# Editing a nanobody against a PilZ domain-containing protein

The target is a PilZ domain-containing protein from Alphaproteobacteria: MSDTSDDKRIAPRHRVLKQGRLAFDGGGAVDCMVRNMSDTGARVEVVNPVGLPEAFTLVIPADKFTRRCHAVWSHDKRIGVAFD

The starting nanobody, numbered sequentially rather than by an antibody scheme: QVQLQESGGGLVQAGGSLRLSCTTSGFTISSAVMSWFRQAPGEEREFVGAIFRDDAISDYADSVKGRFTISRDNAKNTFYLQMNSLKTEDTAVYYCAKRRSGRLSISPESMDYWGQGTQVTVSS

A model of the two together, with the target as the first chain:
């Protein structure tokens, strides 16, 4: 379990490795891997980030998690998303 | 008006640690994507890492993952690069940069402001 204090090391207490999907308003979705998540956003990895819309819904079926979000940065196959 | 200034570089032995600071002015640091890059002599600028708000929405180059951590102090308008377990391959000038608003990519061409750079030299 992650440590809840900000001590001498910024421990990676928000790391997850969970299968998810980015679901789009017009229908369709792409698979993603959720690498990190916090109350304000997540870092996800997709096979092909080209052509993704600005906003979408992150779905993590194992956690019954569904949240509207938007992309804030992309690098390589990783996307940083902020929850709306 | 936007200004970025790095500090904290220097000479350090391999395996050691160093903390770089990037003091900023002229924009709201908490609403920006902030990045660190580095450049060794004769090479192009290399992405080191980026942060938006907190660690969960951060990314790092594979070569530094697990060793480097980016953080920020919004009250001081400063963001940091904590570098641990330094290797001679980490020797470079380190730059902080602010991404241009309206861009998604965190590549060098997406940055609108750069600091002057700070030299880090890792000796074996």
């Amino acid at each position: 379990m992650s440590d809840t204090s900000d001590d001498k090391r910024i421990a990676p207490r928000h790391r997850v490795l969970k299968q998810g999907r980015l679901a789009f308003d017009g229908g369709g979705a792409v698979d993603c891997m959720v690498r990190n998540m916090s109350d304000t956003g997540a870092r996800v990895e997709v096979v092909n980030p080209v052509g993704l819309p600005e906003a979408f819904t992150l779905v993590i079926p194992a956690d019954k998690f569904t949240r509207r979000c938007h992309a804030v940065w992309s690098h390589d196959k990783r996307i940083g998303v902020a929850f709306d | 008006q936007v200004q970025l200034q790095e500090s904290g570089g220097g000479l350090v032995q391999a395996g050691g640690s160093l903390r770089l600071s990037c003091t900023t002015s002229g924009f709201t640091i908490s609403s920006a994507v902030m990045s660190w890059f580095r450049q060794a002599p004769g090479e192009e600028r290399e992405f080191v890492g980026a942060i938006f708000r907190d660690d969960a929405i951060s990314d790092y180059a594979d070569s530094v993952k697990g060793r480097f951590t980016i953080s920020r102090d919004n009250a001081k308008n400063t963001f940091y690069l904590q570098m641990n377990s330094l290797k001679t391959e980490d020797t470079a000038v380190y730059y902080c940069a602010k991404r241009r608003s309206g861009r998604l990519s965190i590549s060098p061409e997406s940055m609108d402001y750069w600091g002057q750079g700070t030299q880090v030299t890792v000796s074996s």

All structures and binding effects described here are computed, and none has been measured.

## CDR2 and CDR3 along the target's strands

Trial 1 makes D55L and A56L in CDR2, and the pair is predicted to bind worse than the starting design, which remains the baseline. Binder Asp55 originally only grazes target Asn36, while Ala56 sits against target Asn36, Met37 and Ser38 and shares a backbone hydrogen bond with Arg43. The variant cannot be placed reliably. Leucine may be too large for the alanine's site, but the two effects cannot be separated.

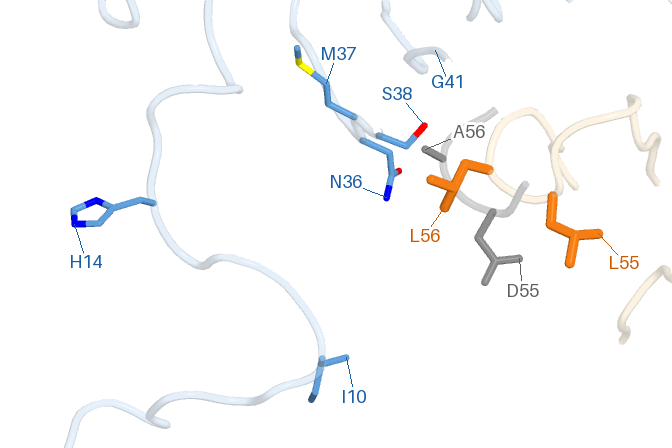
D55L and A56L near target His14, Asn36, Met37 and Ser38, with old side chains gray, new ones orange and target residues blue. Only one of the repeated predictions is pictured each time, with dashes for its possible hydrogen bonds; the text goes by what most predictions agree on, which may be fewer bonds.

Trial 2 combines S58D with I106Q and ranks worse. In the baseline, binder Ser58 has a backbone hydrogen bond with target Arg43, and Ile106 in CDR3 lies against target Trp73 and His75. No dependable complex emerges for the variant. A polar glutamine may suit those rings poorly, though the aspartate could also be responsible.

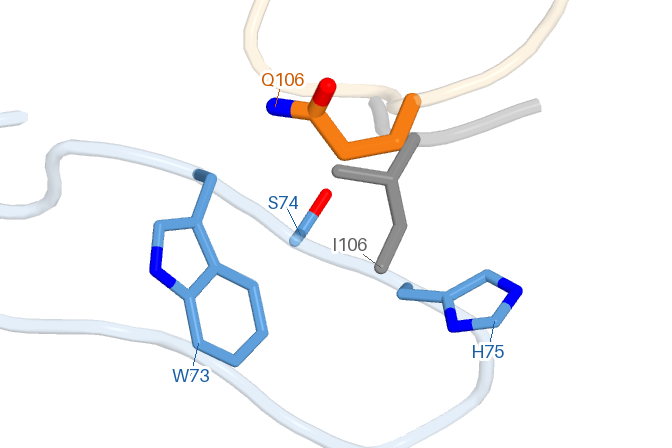
I106Q beside target Trp73, Ser74 and His75.

Trial 3, I106L, is predicted to bind more tightly and becomes the baseline. Like isoleucine, leucine rests on target Trp73 and His75 while its backbone pairs with that of Ser74. The unchanged contacts do not explain the gain, though moving the side chain's branch outward may improve the fit against the rings.

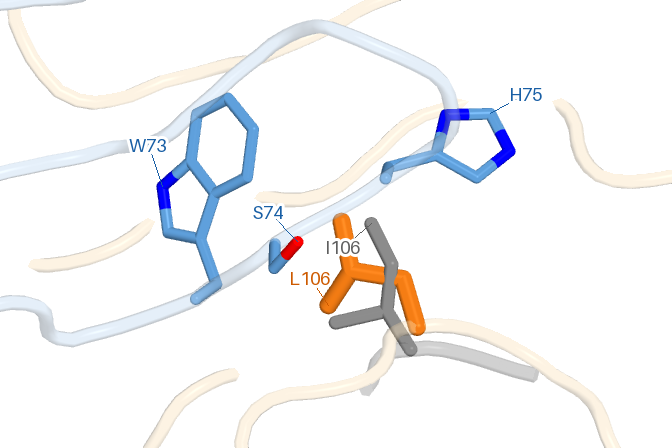
I106L beside target Trp73, Ser74 and His75.

Trial 4 makes I57M and S58A, and predicted binding is stronger, so both are carried forward. Binder Ile57 contacts target Gly41 and Gly80, whereas Met57 lies along Thr40, Gly41 and Ala42. Both edited positions keep their backbone hydrogen bonds, 57 to target Trp73 and 58 to Arg43, and binder Asp59 gains a salt bridge with that arginine. Flexible methionine may follow the surface better, or alanine may leave room for the salt bridge, but neither edit is tested alone.

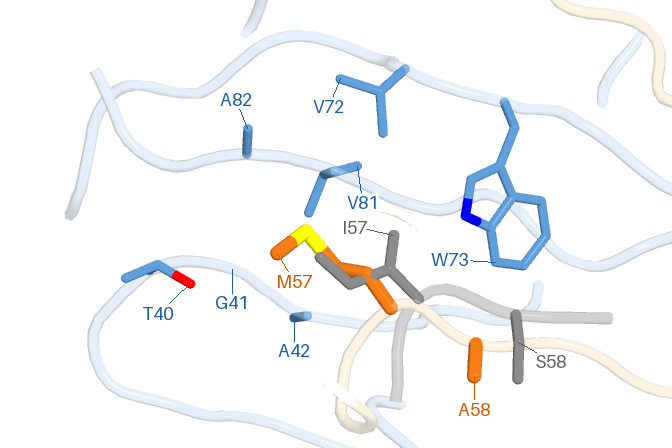
I57M and S58A with target Thr40, Gly41, Ala42 and Trp73.

## CDR2 facing target Val72, His14 and Ser38

In trial 5, F52G is predicted to bind far worse. Binder Phe52 covers target Val72, while glycine makes no lasting contact. Nearby, binder Met57 trades target Thr40 and Ala42 for Val81, and binder Ala56 loses target His14. The ring probably both buries the valine and braces the loop, which glycine may also make more mobile.

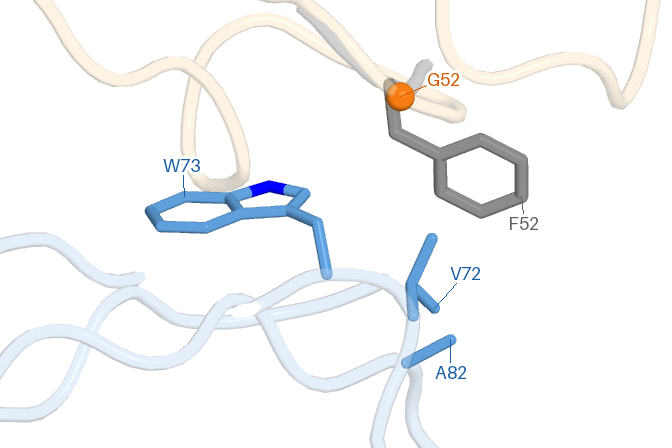
F52G with target Val72, Trp73 and Ala82.

Trial 6, D55E, ranks about the same and is not kept. In the current baseline, binder Asp55 lies against target His14 and hydrogen bonds to it. Glutamate only brushes target Asn36, and binder Ala56 also loses its contact with the histidine, which suggests that these interactions are dispensable.

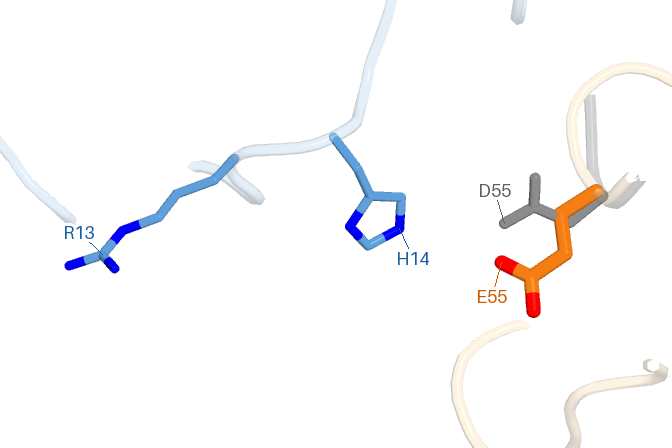
D55E near target Arg13 and His14.

With F52A in trial 7, predicted binding is weaker. Alanine only skims target Val72 and Trp73. Binder Asp55 loses its hydrogen bond to target His14, Ala56 loses its contact there too, and binder Met57 exchanges target Thr40 for Val81. The penalty is smaller than with glycine, consistent with a methyl group preserving a little of the ring's packing and support.

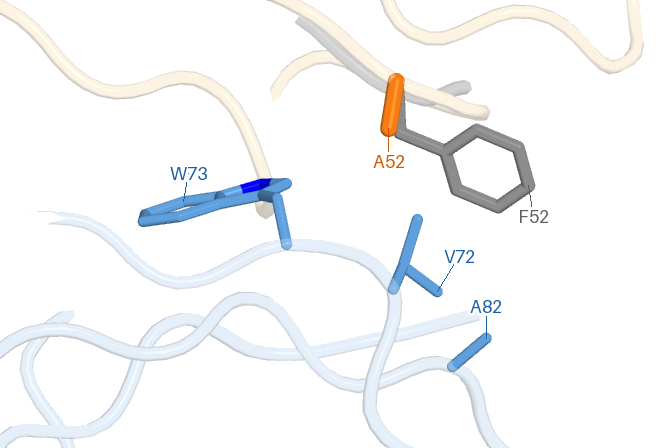
F52A with target Val72, Trp73 and Ala82.

Trial 8, D55S, ranks far worse. The variant has no trustworthy placement, so its contacts are unknown. Losing the hydrogen bond to target His14 would be an incomplete explanation, since glutamate loses it at no apparent cost. Negative charge, which aspartate and glutamate share, may be what matters near target Arg13 and His14.

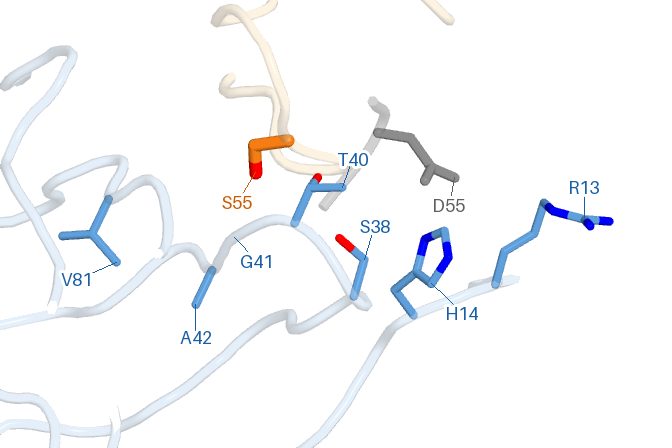
D55S laid onto the earlier design's pose, near target Arg13, His14 and Ser38.

Trial 9 makes A58E, which is predicted to bind more weakly. The backbone hydrogen bond with target Arg43 survives, binder Asp55 gains one with target Asn36, and binder Met57 adds a contact with target Val81. These contacts do not explain the loss. One possibility is that another carboxylate is unfavorable beside binder Asp59.

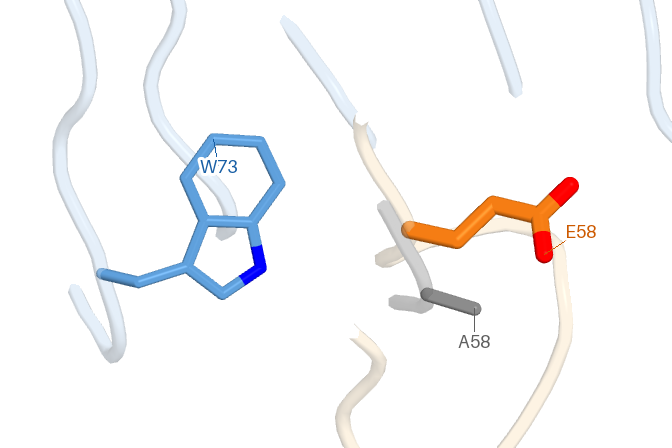
A58E beside target Trp73.

In trial 10, D54I makes predicted binding far weaker. Binder Asp54 hydrogen bonds to target Ser38 and Thr40, both hydroxyl-bearing residues that suit a carboxylate. The variant cannot be positioned with confidence, but an isoleucine side chain cannot form such bonds, so the edit likely removes a polar anchor.

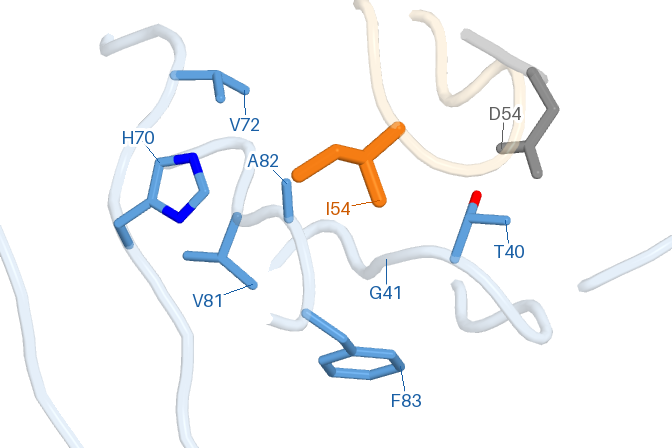
D54I laid onto the earlier design's pose, near target Thr40, Gly41 and Ala82.

Trial 11 pairs D54Q with M57Y and ranks far worse. The model offers no reliable arrangement of the two proteins. Glutamine lengthens and neutralizes the side chain that bonds to target Ser38 and Thr40, while tyrosine puts a rigid ring where methionine follows target Thr40, Gly41 and Ala42. Either could disrupt the fit.

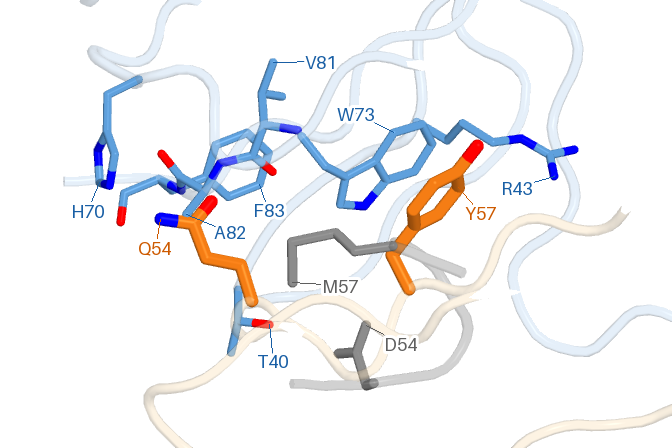
D54Q and M57Y laid onto the earlier design's pose, near target Thr40, Arg43 and Trp73.

Trial 12, A56L with M57L, is predicted to bind far more weakly. Binder Ala56 nestles among target His14, Asn36, Met37 and Ser38, but Leu56 keeps only Ser38 and loses the backbone pairing with Arg43. Binder Leu57 retains target Ala42 and the bond to Trp73 while giving up Thr40 and Gly41, and binder Asp55 loses its bond to target His14. Bulk at 56 may push the loop away, which would also fit trial 1, although neither trial isolates A56L.

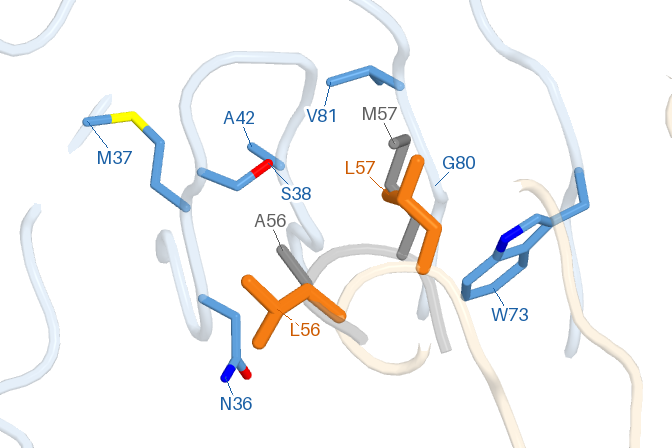
A56L and M57L with target Asn36, Met37, Ser38, Ala42 and Trp73.

## The three loops around target Val72 and the neighboring strands

Trial 13 makes V33T in CDR1 and S105G in CDR3, and predicted binding is far weaker. Binder Val33 only lightly meets target Val72 and Trp73, as binder Ser105 does target Ser74, and the variant has no dependable placement. Such faint contacts do not account for so large a drop. Added polarity at 33 or a looser backbone at 105 might.

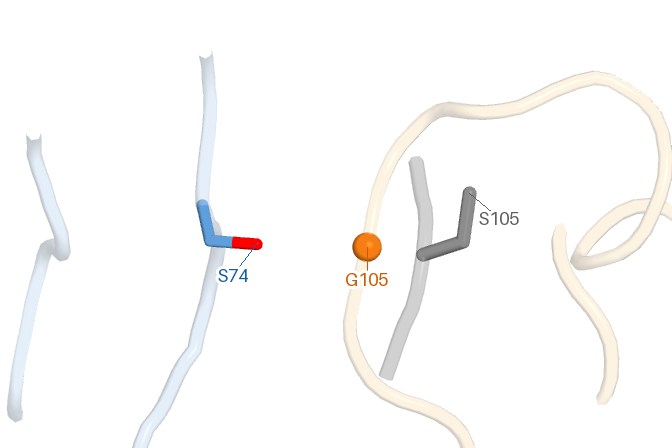
S105G beside target Ser74.

Trial 14, A56D, ranks far worse. Where the variant sits is uncertain, but the original alanine fits closely against target Asn36, Met37 and Ser38, with its backbone paired to Arg43. Aspartate adds both bulk and a charge that is costly to bury. Together with the leucine variants, this suggests a site with room for little more than a methyl group.

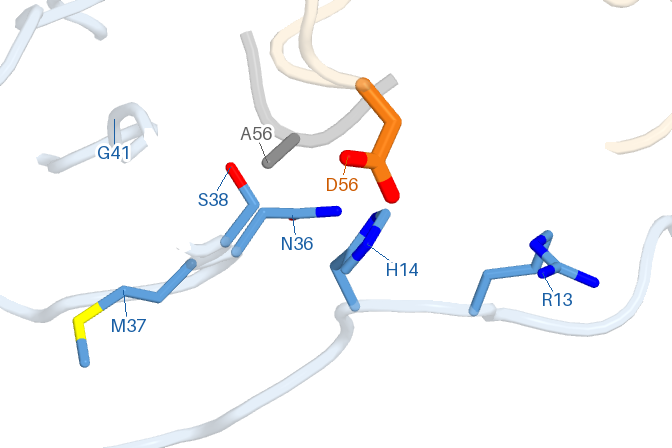
A56D laid onto the earlier design's pose, near target His14, Asn36, Met37 and Ser38.

Trial 15, R99L in CDR3, is predicted to bind better and joins the baseline. Binder Arg99 hydrogen bonds to the backbone of target Val72, whereas leucine merely brushes Val72 and Trp73. However, binder Val33 now settles against both of those residues. The gain may therefore be indirect, with removal of a long, charged side chain letting a hydrophobic patch close up, a benefit that would outweigh the lost hydrogen bond.

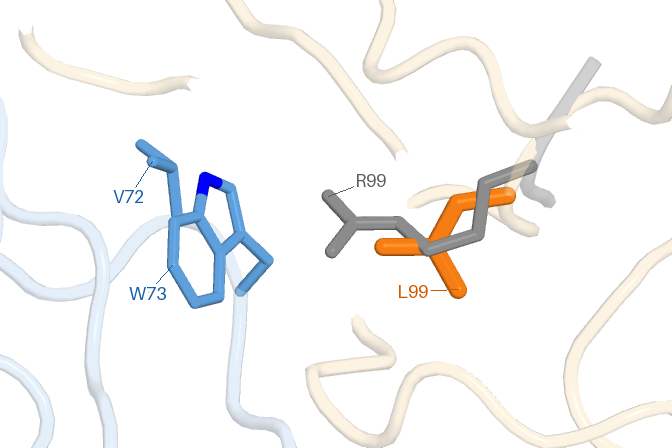
R99L beside target Val72 and Trp73.

With F52W in trial 16, the design ranks worse. Tryptophan keeps target Val72 and reaches Ala82 as well. Meanwhile, binder Met57 gains target Gly80 and Val81 but leaves Thr40, and binder Ala56 loses its backbone hydrogen bond with target Arg43. The larger ring seems to gain its extra contact at the cost of the loop's alignment.

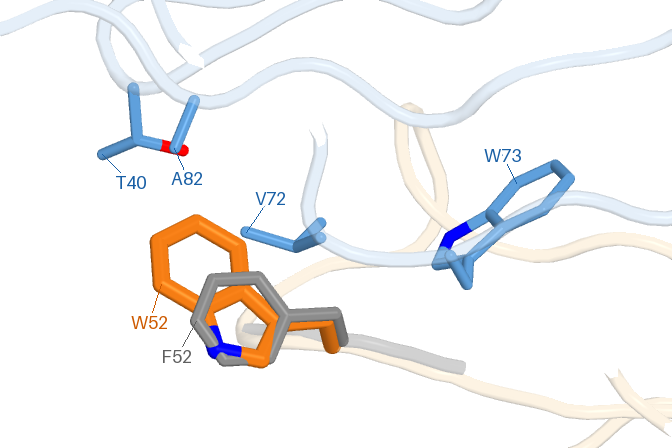
F52W with target Thr40, Val72, Trp73 and Ala82.

Trial 17 combines R53E and S105R, and the pair is predicted to bind more weakly. Binder Arg53 grazes target Thr40, Ala82 and Phe83, while glutamate grazes only Thr40. Binder position 105 stays in marginal contact with target Ser74, which binder Leu106 now also presses against. These small shifts do not explain the outcome, and either charge change could contribute.

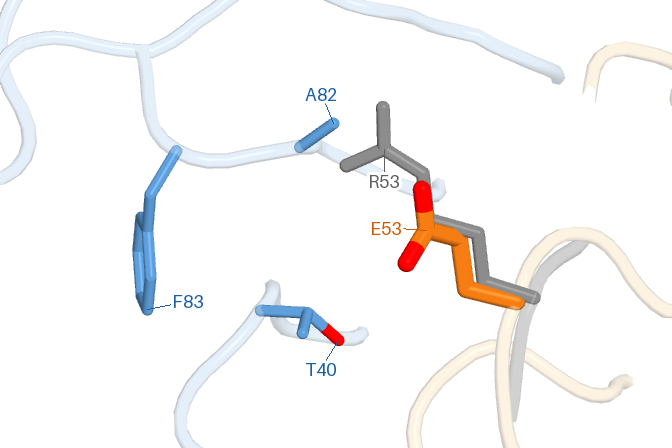
R53E near target Thr40, Ala82 and Phe83.

Trial 18, F52Y, leaves predicted binding about the same, and the baseline keeps Phe52. Tyrosine covers target Val72 as phenylalanine does, and its hydroxyl finds no new target partner. Given the glycine, alanine and tryptophan results, a single six-membered ring appears to be the size that fits.

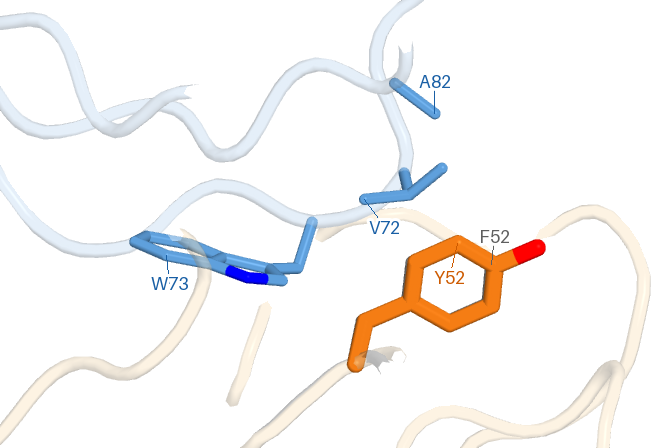
F52Y with target Val72, Trp73 and Ala82.

Trial 19, S31E in CDR1, ranks about level with the baseline and is not adopted. Neither serine nor glutamate makes persistent contact with the target, which probably explains why the added charge matters so little.

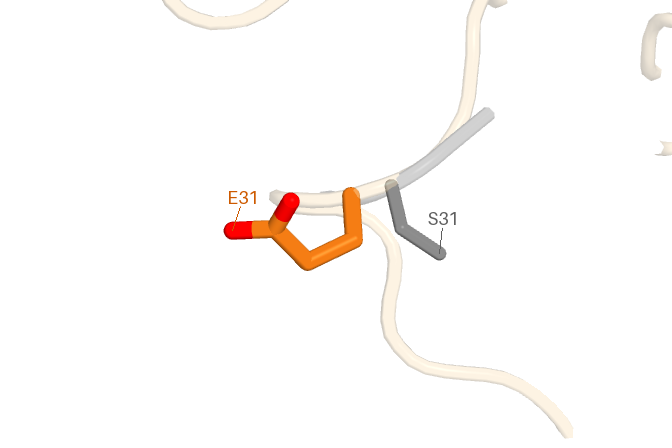
S31E, with no target residue close enough to be drawn.

## The interface as a whole

The best design carries I57M, S58A, R99L and I106L. It ranks far better than the start, and its predicted interface is moderately confident.

Its sequence is: QVQLQESGGGLVQAGGSLRLSCTTSGFTISSAVMSWFRQAPGEEREFVGAIFRDDAMADYADSVKGRFTISRDNAKNTFYLQMNSLKTEDTAVYYCAKLRSGRLSLSPESMDYWGQGTQVTVSS

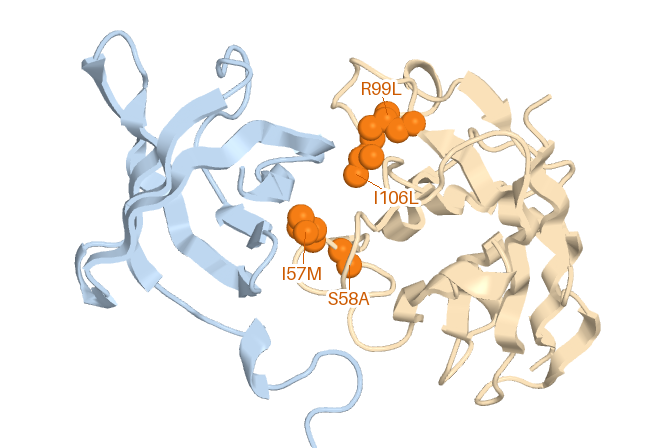
The final complex, with the target pale blue, the binder pale orange and side chains that differ from the start as orange spheres.

The predictions favor a binder that covers target Val72 through His75 with hydrophobic side chains while hydrogen bonding to that strand's backbone. Binder Leu104 and Leu106 both pair with the backbone of target Ser74 and flank Trp73. Binder Val33 and a phenylalanine or tyrosine at 52 cover target Val72, and framework Phe47 meets target His75. Beside this patch, leucine is preferred to arginine at binder position 99.

In CDR2, the predictions favor Asp54 for hydrogen bonds to target Ser38 and Thr40, an acidic residue at binder position 55, and a small Ala56 whose backbone can reach target Arg43. Binder Met57 and Ala58 are favored as a pair, and binder Asp59, though never edited, supplies salt bridges to target Arg43 and Arg78.

On the binder, the predictions argue against tiny side chains or tryptophan at 52, isoleucine at 54, serine at 55, glutamate at 58, and aspartate, or probably anything bulky, at 56. They also suggest avoiding extra side-chain contact when it costs the backbone pairing with the target's strands.